Binder recognition of a DUF1918 domain-containing protein

The target was a small protein containing DUF1918, a domain of unknown function.

Target sequence: MKASVGDRLIVESPSAGTPRRDGEIVGLHREDGEPPYDVRWSDTGRVSLVFPGPDAHVHHFPEDPGHPGR

The starting design was a helical minibinder of 88 residues: GEEDEEDEKKKAFLKYFFEAIAEKYKDSDDEEERKAAKKAKKLLKILDKLSPKSIRKLFSKIQNKLEKRGAIEVEDFADIDFFDELEQ

Backbone model:
Amino acid sequence: MKASVGDRLIVESPSAGTPRRDGEIVGLHREDGEPPYDVRWSDTGRVSLVFPGPDAHVHHFPEDPGHPGR
Amino acid sequence: GEEDEEDEKKKAFLKYFFEAIAEKYKDSDDEEERKAAKKAKKLLKILDKLSPKSIRKLFSKIQNKLEKRGAIEVEDFADIDFFDELEQ
């Protein structure tokens, strides 16, 4: 998994009873963008150090959102 | 066979995992976070001395937590009993 500051981390529910969470990546710890990340969770507004699980994924917002980048 | 490469990848992951927690929370205002940082620091000190079997056990504990929770934060790390099954 690789991410950049500004990307959204989505943690999918591992089971039907566990809520889905999402947050913004606000910091990186590795130059290659691999985990872990500093994530501001959208439900609490708090920033945590987060190691995402196998069902998590990163949603990258392109700098020009109407235009597919290279 | 090629199990040595997987064990090295697992050890490298554990190193980054423990380093990140230790560094992030070593000076935290929260006592529980400081305890987690100390636990991570202890694990780092022994990591290179652990057998491949022990490395696999540590990795499995983290992987199980990740699968159960979807992610690990400091509270999840503090809840894992890393030392209980590390002997030999």

The site comprised a strand surface of the target, including V11, R21, D38, W41 and S48 to V50, and the adjoining loops bearing H29, R30, P36 and F51 to P54. The binder met it mainly through helix 1, the end of helix 3 and the following loop. All structures and binding effects described here were computed, and none is an experimental finding. Each round edited the best design so far, called the reference, and was compared with it.

Round 1. The V to L change at position 74 was predicted to hurt binding severely. In helix 4 of the binder, V74 had only grazed target L49, yet with leucine no reliable complex was obtained. So small a contact did not explain the loss, though the longer side chain may have disturbed the binder's own packing. The edit was dropped.

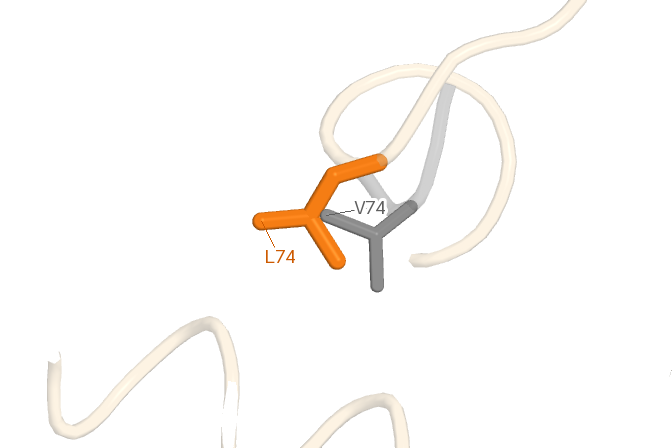
V to L at position 74, with no target residue near enough to draw; in the close-ups, old side chains are gray, new ones orange and target residues blue. Only one of the repeated predictions is pictured each time, with dashes for its possible hydrogen bonds; a bond that most other predictions lack is treated as absent in the text.

Round 2. What was modeled here was I to F at position 72, and it appeared to impair binding. This loop residue kept its backbone hydrogen bond to target F51, but binder A71 lost its packing against target V11, and binder E73 against target S48. The bulky ring may have displaced its neighbors, at a cost that new helix 1 contacts did not repay. The reference stood.

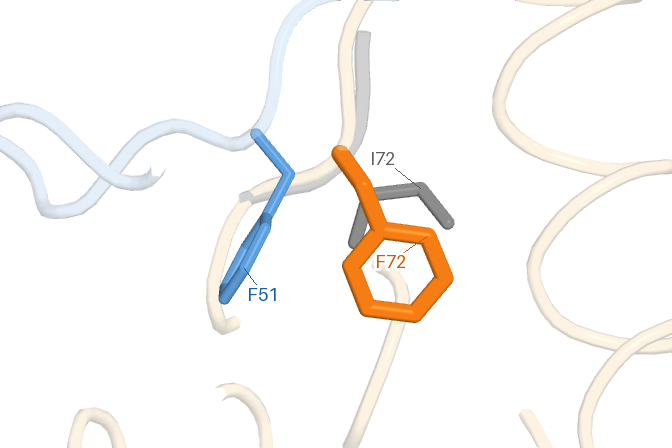
I to F at position 72, with target F51.

Round 3. The variant with F to Y at position 13, F to M at position 17 and L to V at position 47 showed improved predicted binding. In helix 1, Y13 brushed target F51, where phenylalanine had made no lasting contact, and M17 took over the packing against that ring. V47 in helix 2, like the leucine before it, lay off the interface. Binder I72 also gained packing on target F51, while binder E73 lost it on target S48. A better fit around the ring was plausible, but no single edit could be credited. All three were carried forward.

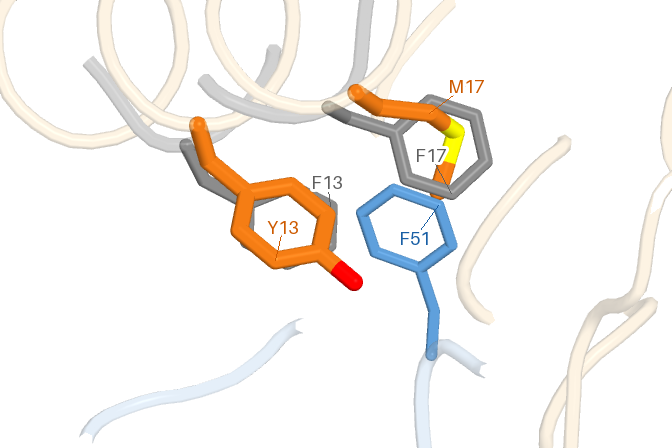
F to M at position 17 and F to Y at position 13, with target F51.

Round 4. For E to V at position 73, the bottom line was that predicted binding was essentially unaffected. The loop glutamate had formed a salt bridge with target R21 and hydrogen bonds with target W41 and S48. Valine gave these up and packed on target V50, while binder L66 and K68 gained contacts. These gains apparently offset the polar network, whose value may have been limited by the cost of shedding water. The reference kept E73.

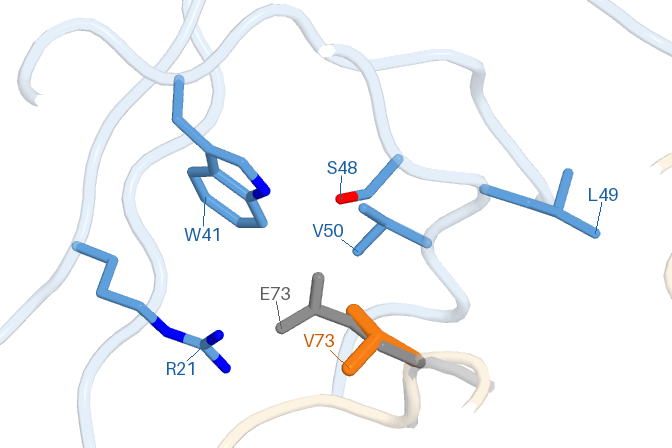
E to V at position 73, with target R21, W41, S48 and V50.

Round 5. The variant with L to M at position 66, K to R at position 68 and I to T at position 72 was expected to bind far more weakly than the reference. No dependable binding arrangement emerged. In helix 3, L66 had rested on target G53 and K68 had skimmed target P14, while I72 had packed on target F51. A smaller, polar threonine beside that ring was one possible cause, though not an isolated one. None of the edits was kept.

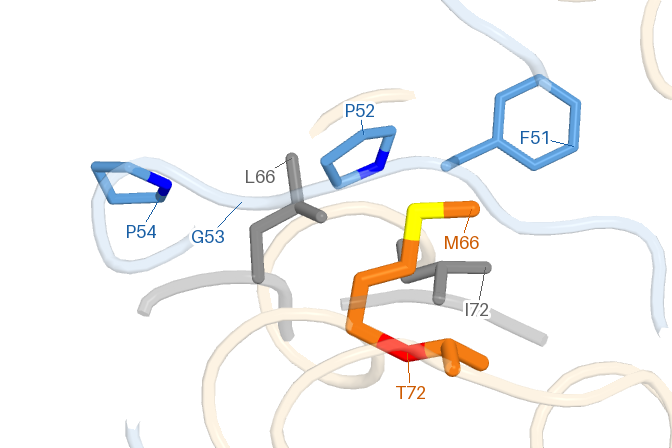
L to M at position 66 and I to T at position 72, with target F51 to P54.

Round 6. The changes L to V at position 66, K to L at position 68 and E to R at position 73 were together predicted to hurt binding badly. The model could not place the binder with confidence. Arginine put a positive charge where glutamate had paired with target R21, so repulsion may have contributed, as may the two changes in helix 3. The reference stood.

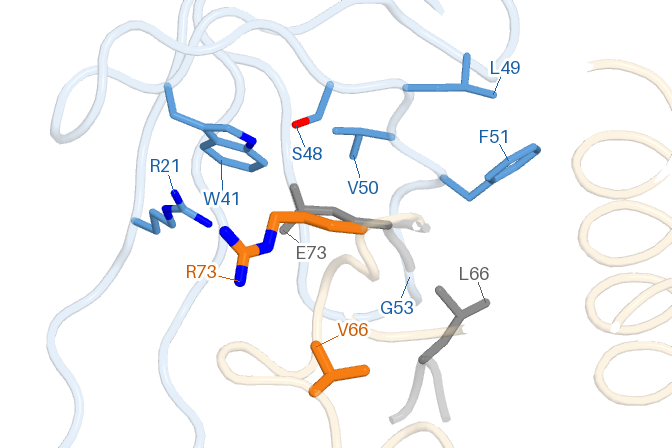
E to R at position 73 and L to V at position 66, with target R21, W41, F51 and G53.

Round 7. Modeled next were M to S at position 17, E to W at position 67 and R to A at position 69, which appeared to impair binding greatly. The complex was again uncertain. Serine was probably too short and polar to replace M17 against target F51. E67 and R69 in helix 3 had made only glancing target contacts, but their replacement could also have mattered. The variant was discarded.

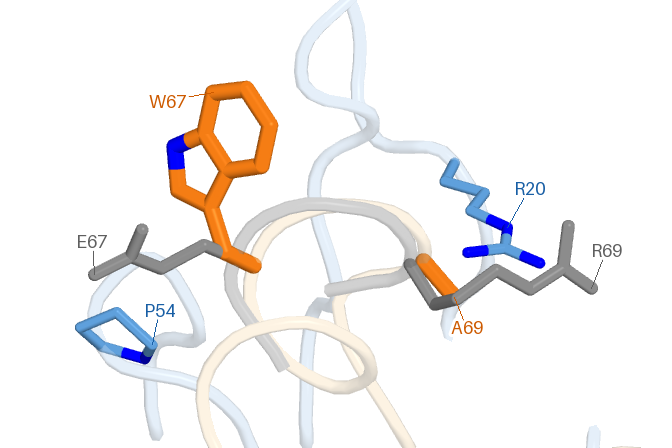
E to W at position 67 and R to A at position 69, laid onto the earlier design's pose, with target R20 and P54.

Round 8. The variant with A to V at position 71 showed improved binding in the prediction. Alanine in this binder loop had packed only on target V11, whereas valine also reached target W41, V50 and P52. Its two extra methyl groups evidently filled a hydrophobic hollow. Binder K68 also gained a backbone hydrogen bond with target S15. This design became the reference.

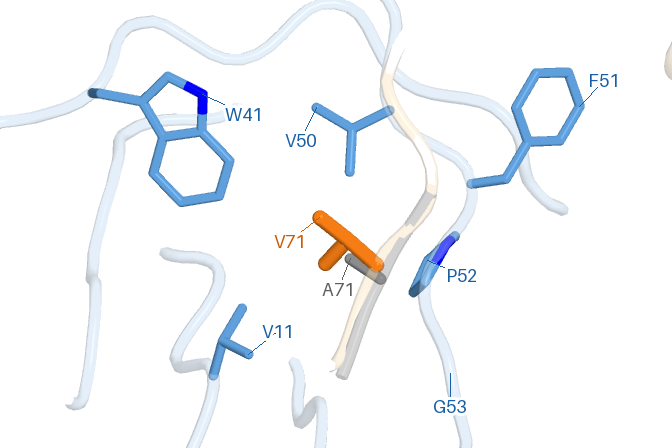
A to V at position 71, with target V11, W41, V50 and P52.

Round 9. Taken together, E to L at position 2, A to T at position 20 and I to M at position 21 gave improved predicted binding. All lay in helix 1, with position 2 away from the interface. T20 packed on target H29 and L49, where alanine had hardly reached the surface, and M21 added target L49 to the existing F51 contact. Fuller coverage by the helix probably outweighed the lost packing of binder I72 on target F51. The three edits were adopted as a set.

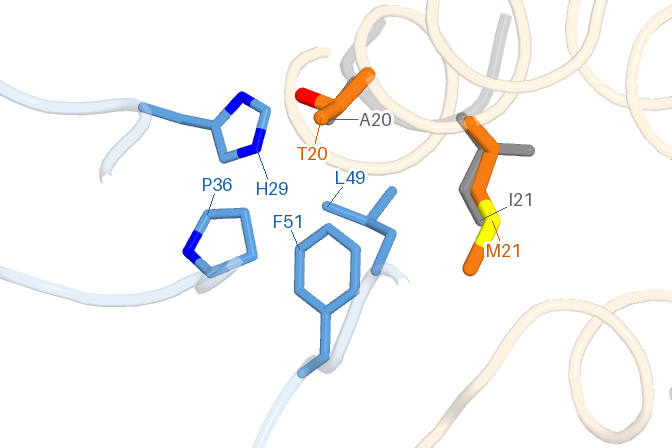
A to T at position 20 and I to M at position 21, with target H29, P36, L49 and F51.

Round 10. The variant with Y to I at position 16 was expected to bind more strongly than the reference. In helix 1, tyrosine had hydrogen-bonded to the backbone of target H29 and packed on target R30 and P36. Isoleucine retained only the R30 contact. The contacts therefore did not explain the gain, although a compact side chain may have sat more easily against this loop. I16 was carried forward.

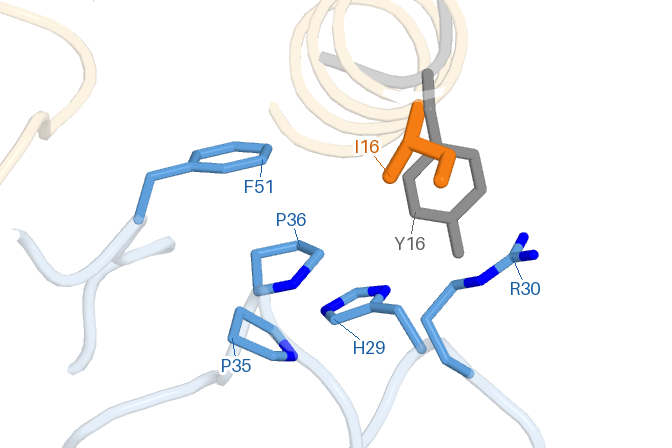
Y to I at position 16, with target H29, R30 and P36.

Round 11. The changes M to P at position 21, L to F at position 66 and G to E at position 70 were predicted to hurt binding severely. No reliable complex was found. Proline removed the methionine packing on target L49 and F51 and was liable to kink helix 1. The other two edits added bulk near target G53, whose backbone had hydrogen-bonded to that of binder G70. Any of them could have been responsible, and none was kept.

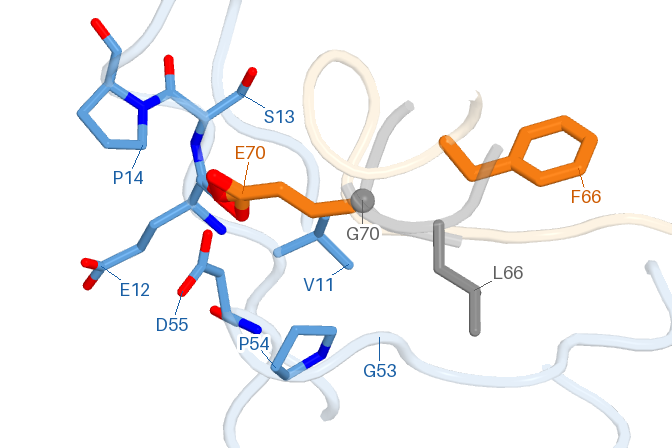
G to E at position 70 and L to F at position 66, with target P14, G53, P54 and D55.

Round 12. This model combined I to K at position 16, K to Y at position 24 and E to K at position 73, and binding appeared greatly impaired. Y24 in helix 1 still packed on target L49 but lacked the salt bridge to target D38, and K73 lost the bonds to target R21, W41 and S48. The binder shifted, and its T20 and M21 lost packing. A new salt bridge from binder K16 to target E34 evidently did not compensate. The reference stood.

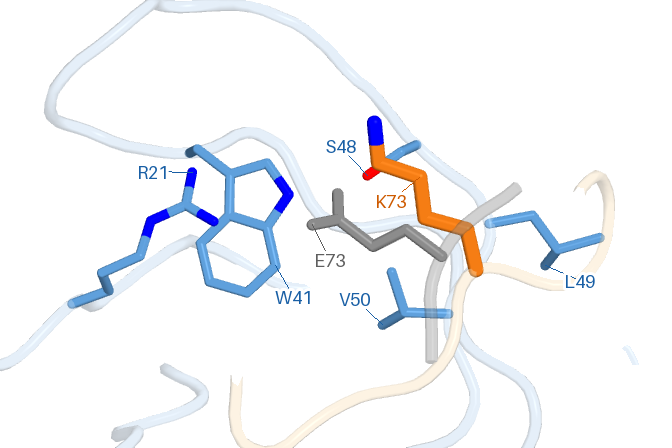
E to K at position 73, with target R21, W41 and S48.

Round 13. The variant with I to L at position 72 showed about the same predicted binding. Leucine preserved the backbone hydrogen bond to target F51 and packed on that residue, as binder L66 now did too. The added contacts brought no clear benefit, suggesting that either aliphatic isomer suited the position. I72 was retained.

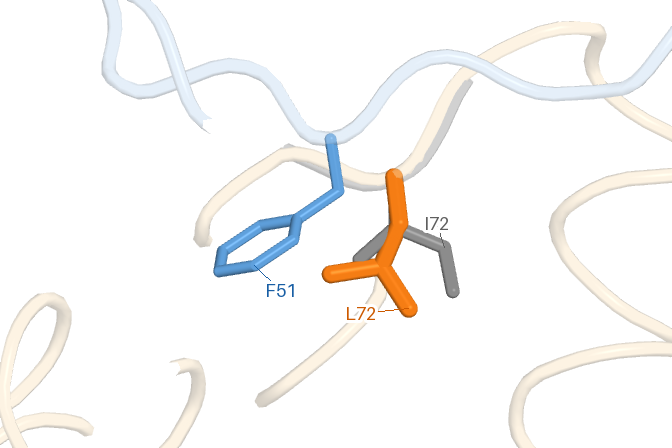
I to L at position 72, with target F51.

Round 14. For M to L at position 21, Y to R at position 25 and L to V at position 66, the result was far poorer predicted binding. L21 and V66 kept their predecessors' contacts. R25 in helix 1, however, lost the tyrosine's packing and its hydrogen bond to the backbone of target L49, and binder K24 let go of target D38 and L49. This pointed to position 25 without proving it the cause. The edits were dropped.

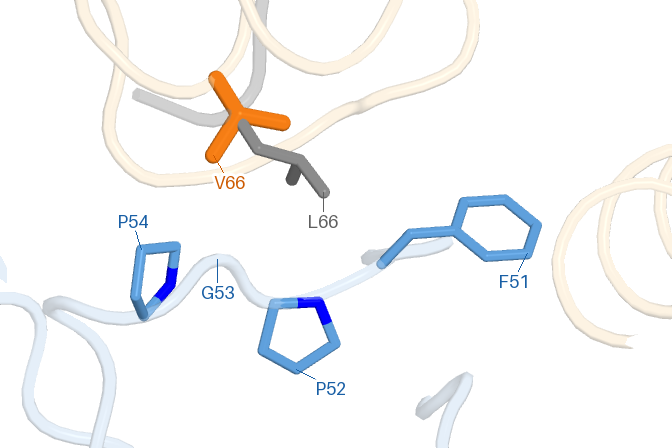
L to V at position 66, with target F51 to P54.

Round 15. The variant with Y to G at position 25, I to S at position 72 and V to I at position 74 was expected to bind much more weakly than the reference. Its placement was unresolved. Glycine removed the side chain that had gripped target L49, serine put a small polar group near target F51, and isoleucine enlarged a position that had not tolerated leucine. Their effects could not be separated, and the reference stood.

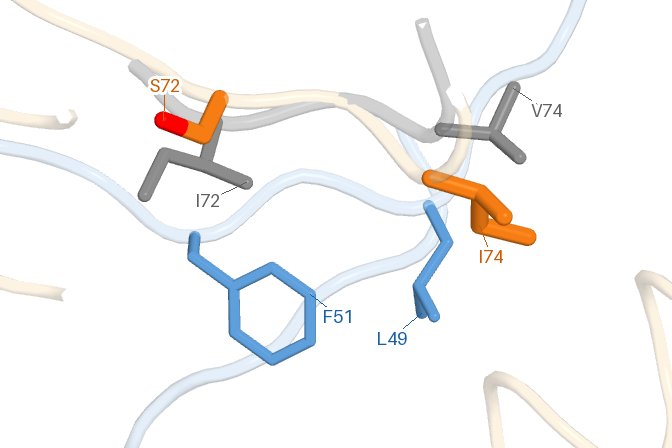
I to S at position 72 and V to I at position 74, with target L49 and F51.

Round 16. The I to E change at position 72 was predicted to hurt binding drastically. The model gave no trustworthy complex, although glutamate could in principle form the same backbone hydrogen bond to target F51. The side chain therefore mattered, probably because a charge was costly beside the aromatic ring or within the binder's own packing. The edit was discarded.

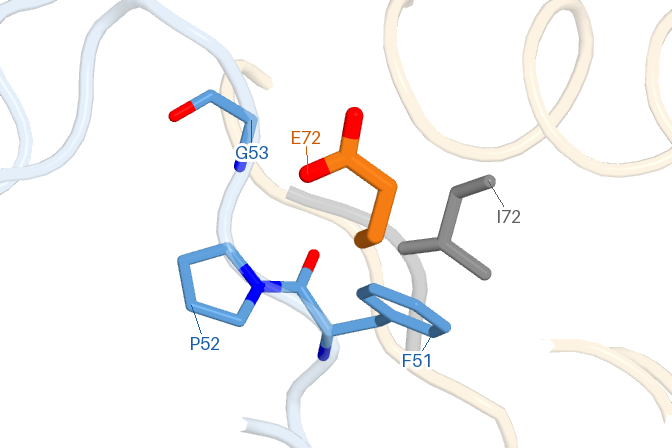
I to E at position 72, with target F51, P52 and G53.

Round 17. What was modeled here was M to I at position 17, G to S at position 70 and I to S at position 72, and it appeared to impair binding greatly. I17 still packed on target F51, both loop backbone hydrogen bonds survived, and S70 added a hydrogen bond to target D55. Yet the binder shifted, pulling its T20 off target H29 and P36 and its M21 off target L49. The loss was consistent with the other polar replacements at position 72, though it could not be assigned to that edit alone. The reference stood.

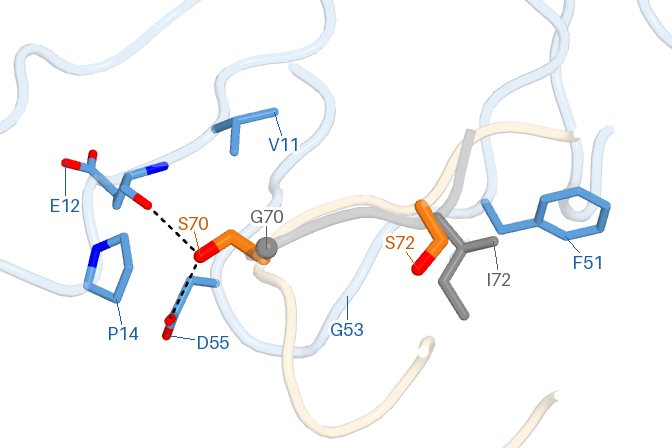
G to S at position 70 and I to S at position 72, with target F51, G53 and D55.

The best design was that of round 10, which combined the edits of rounds 3, 8, 9 and 10. It had a confidently modeled interface and was predicted to bind far better than the start.

Final sequence: GLEDEEDEKKKAYLKIMFETMAEKYKDSDDEEERKAAKKAKKLLKIVDKLSPKSIRKLFSKIQNKLEKRGVIEVEDFADIDFFDELEQ

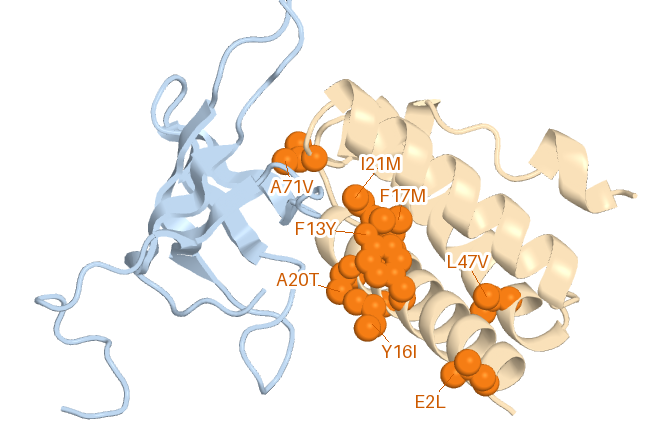
The final complex, with the target pale blue, the binder pale orange and side chains that differ from the start shown as orange spheres.

Overall, the predictions favored a binder that covered target L49 and F51 with largely nonpolar side chains while pairing its loop backbone with target F51 and G53. In helix 1, Y13, M17 and M21 surrounded target F51, while the compact I16 and T20 met the target loops at H29, R30 and P36. Binder K24 supplied a positive charge for target D38, and binder Y25 both packing and a hydrogen bond for target L49. Binder L66 lay against target G53.

In the binder loop, the predictions favored keeping G70, with valine at 71 to reach target V11 and V50, and isoleucine or leucine at 72. Position 73 accepted glutamate or valine. Single edits argued against phenylalanine or glutamate at 72 and leucine at 74. Combined edits argued, less firmly, against serine or threonine at 72, a positive charge at 73, proline in helix 1, and replacing L66 or the side chains at 24 and 25.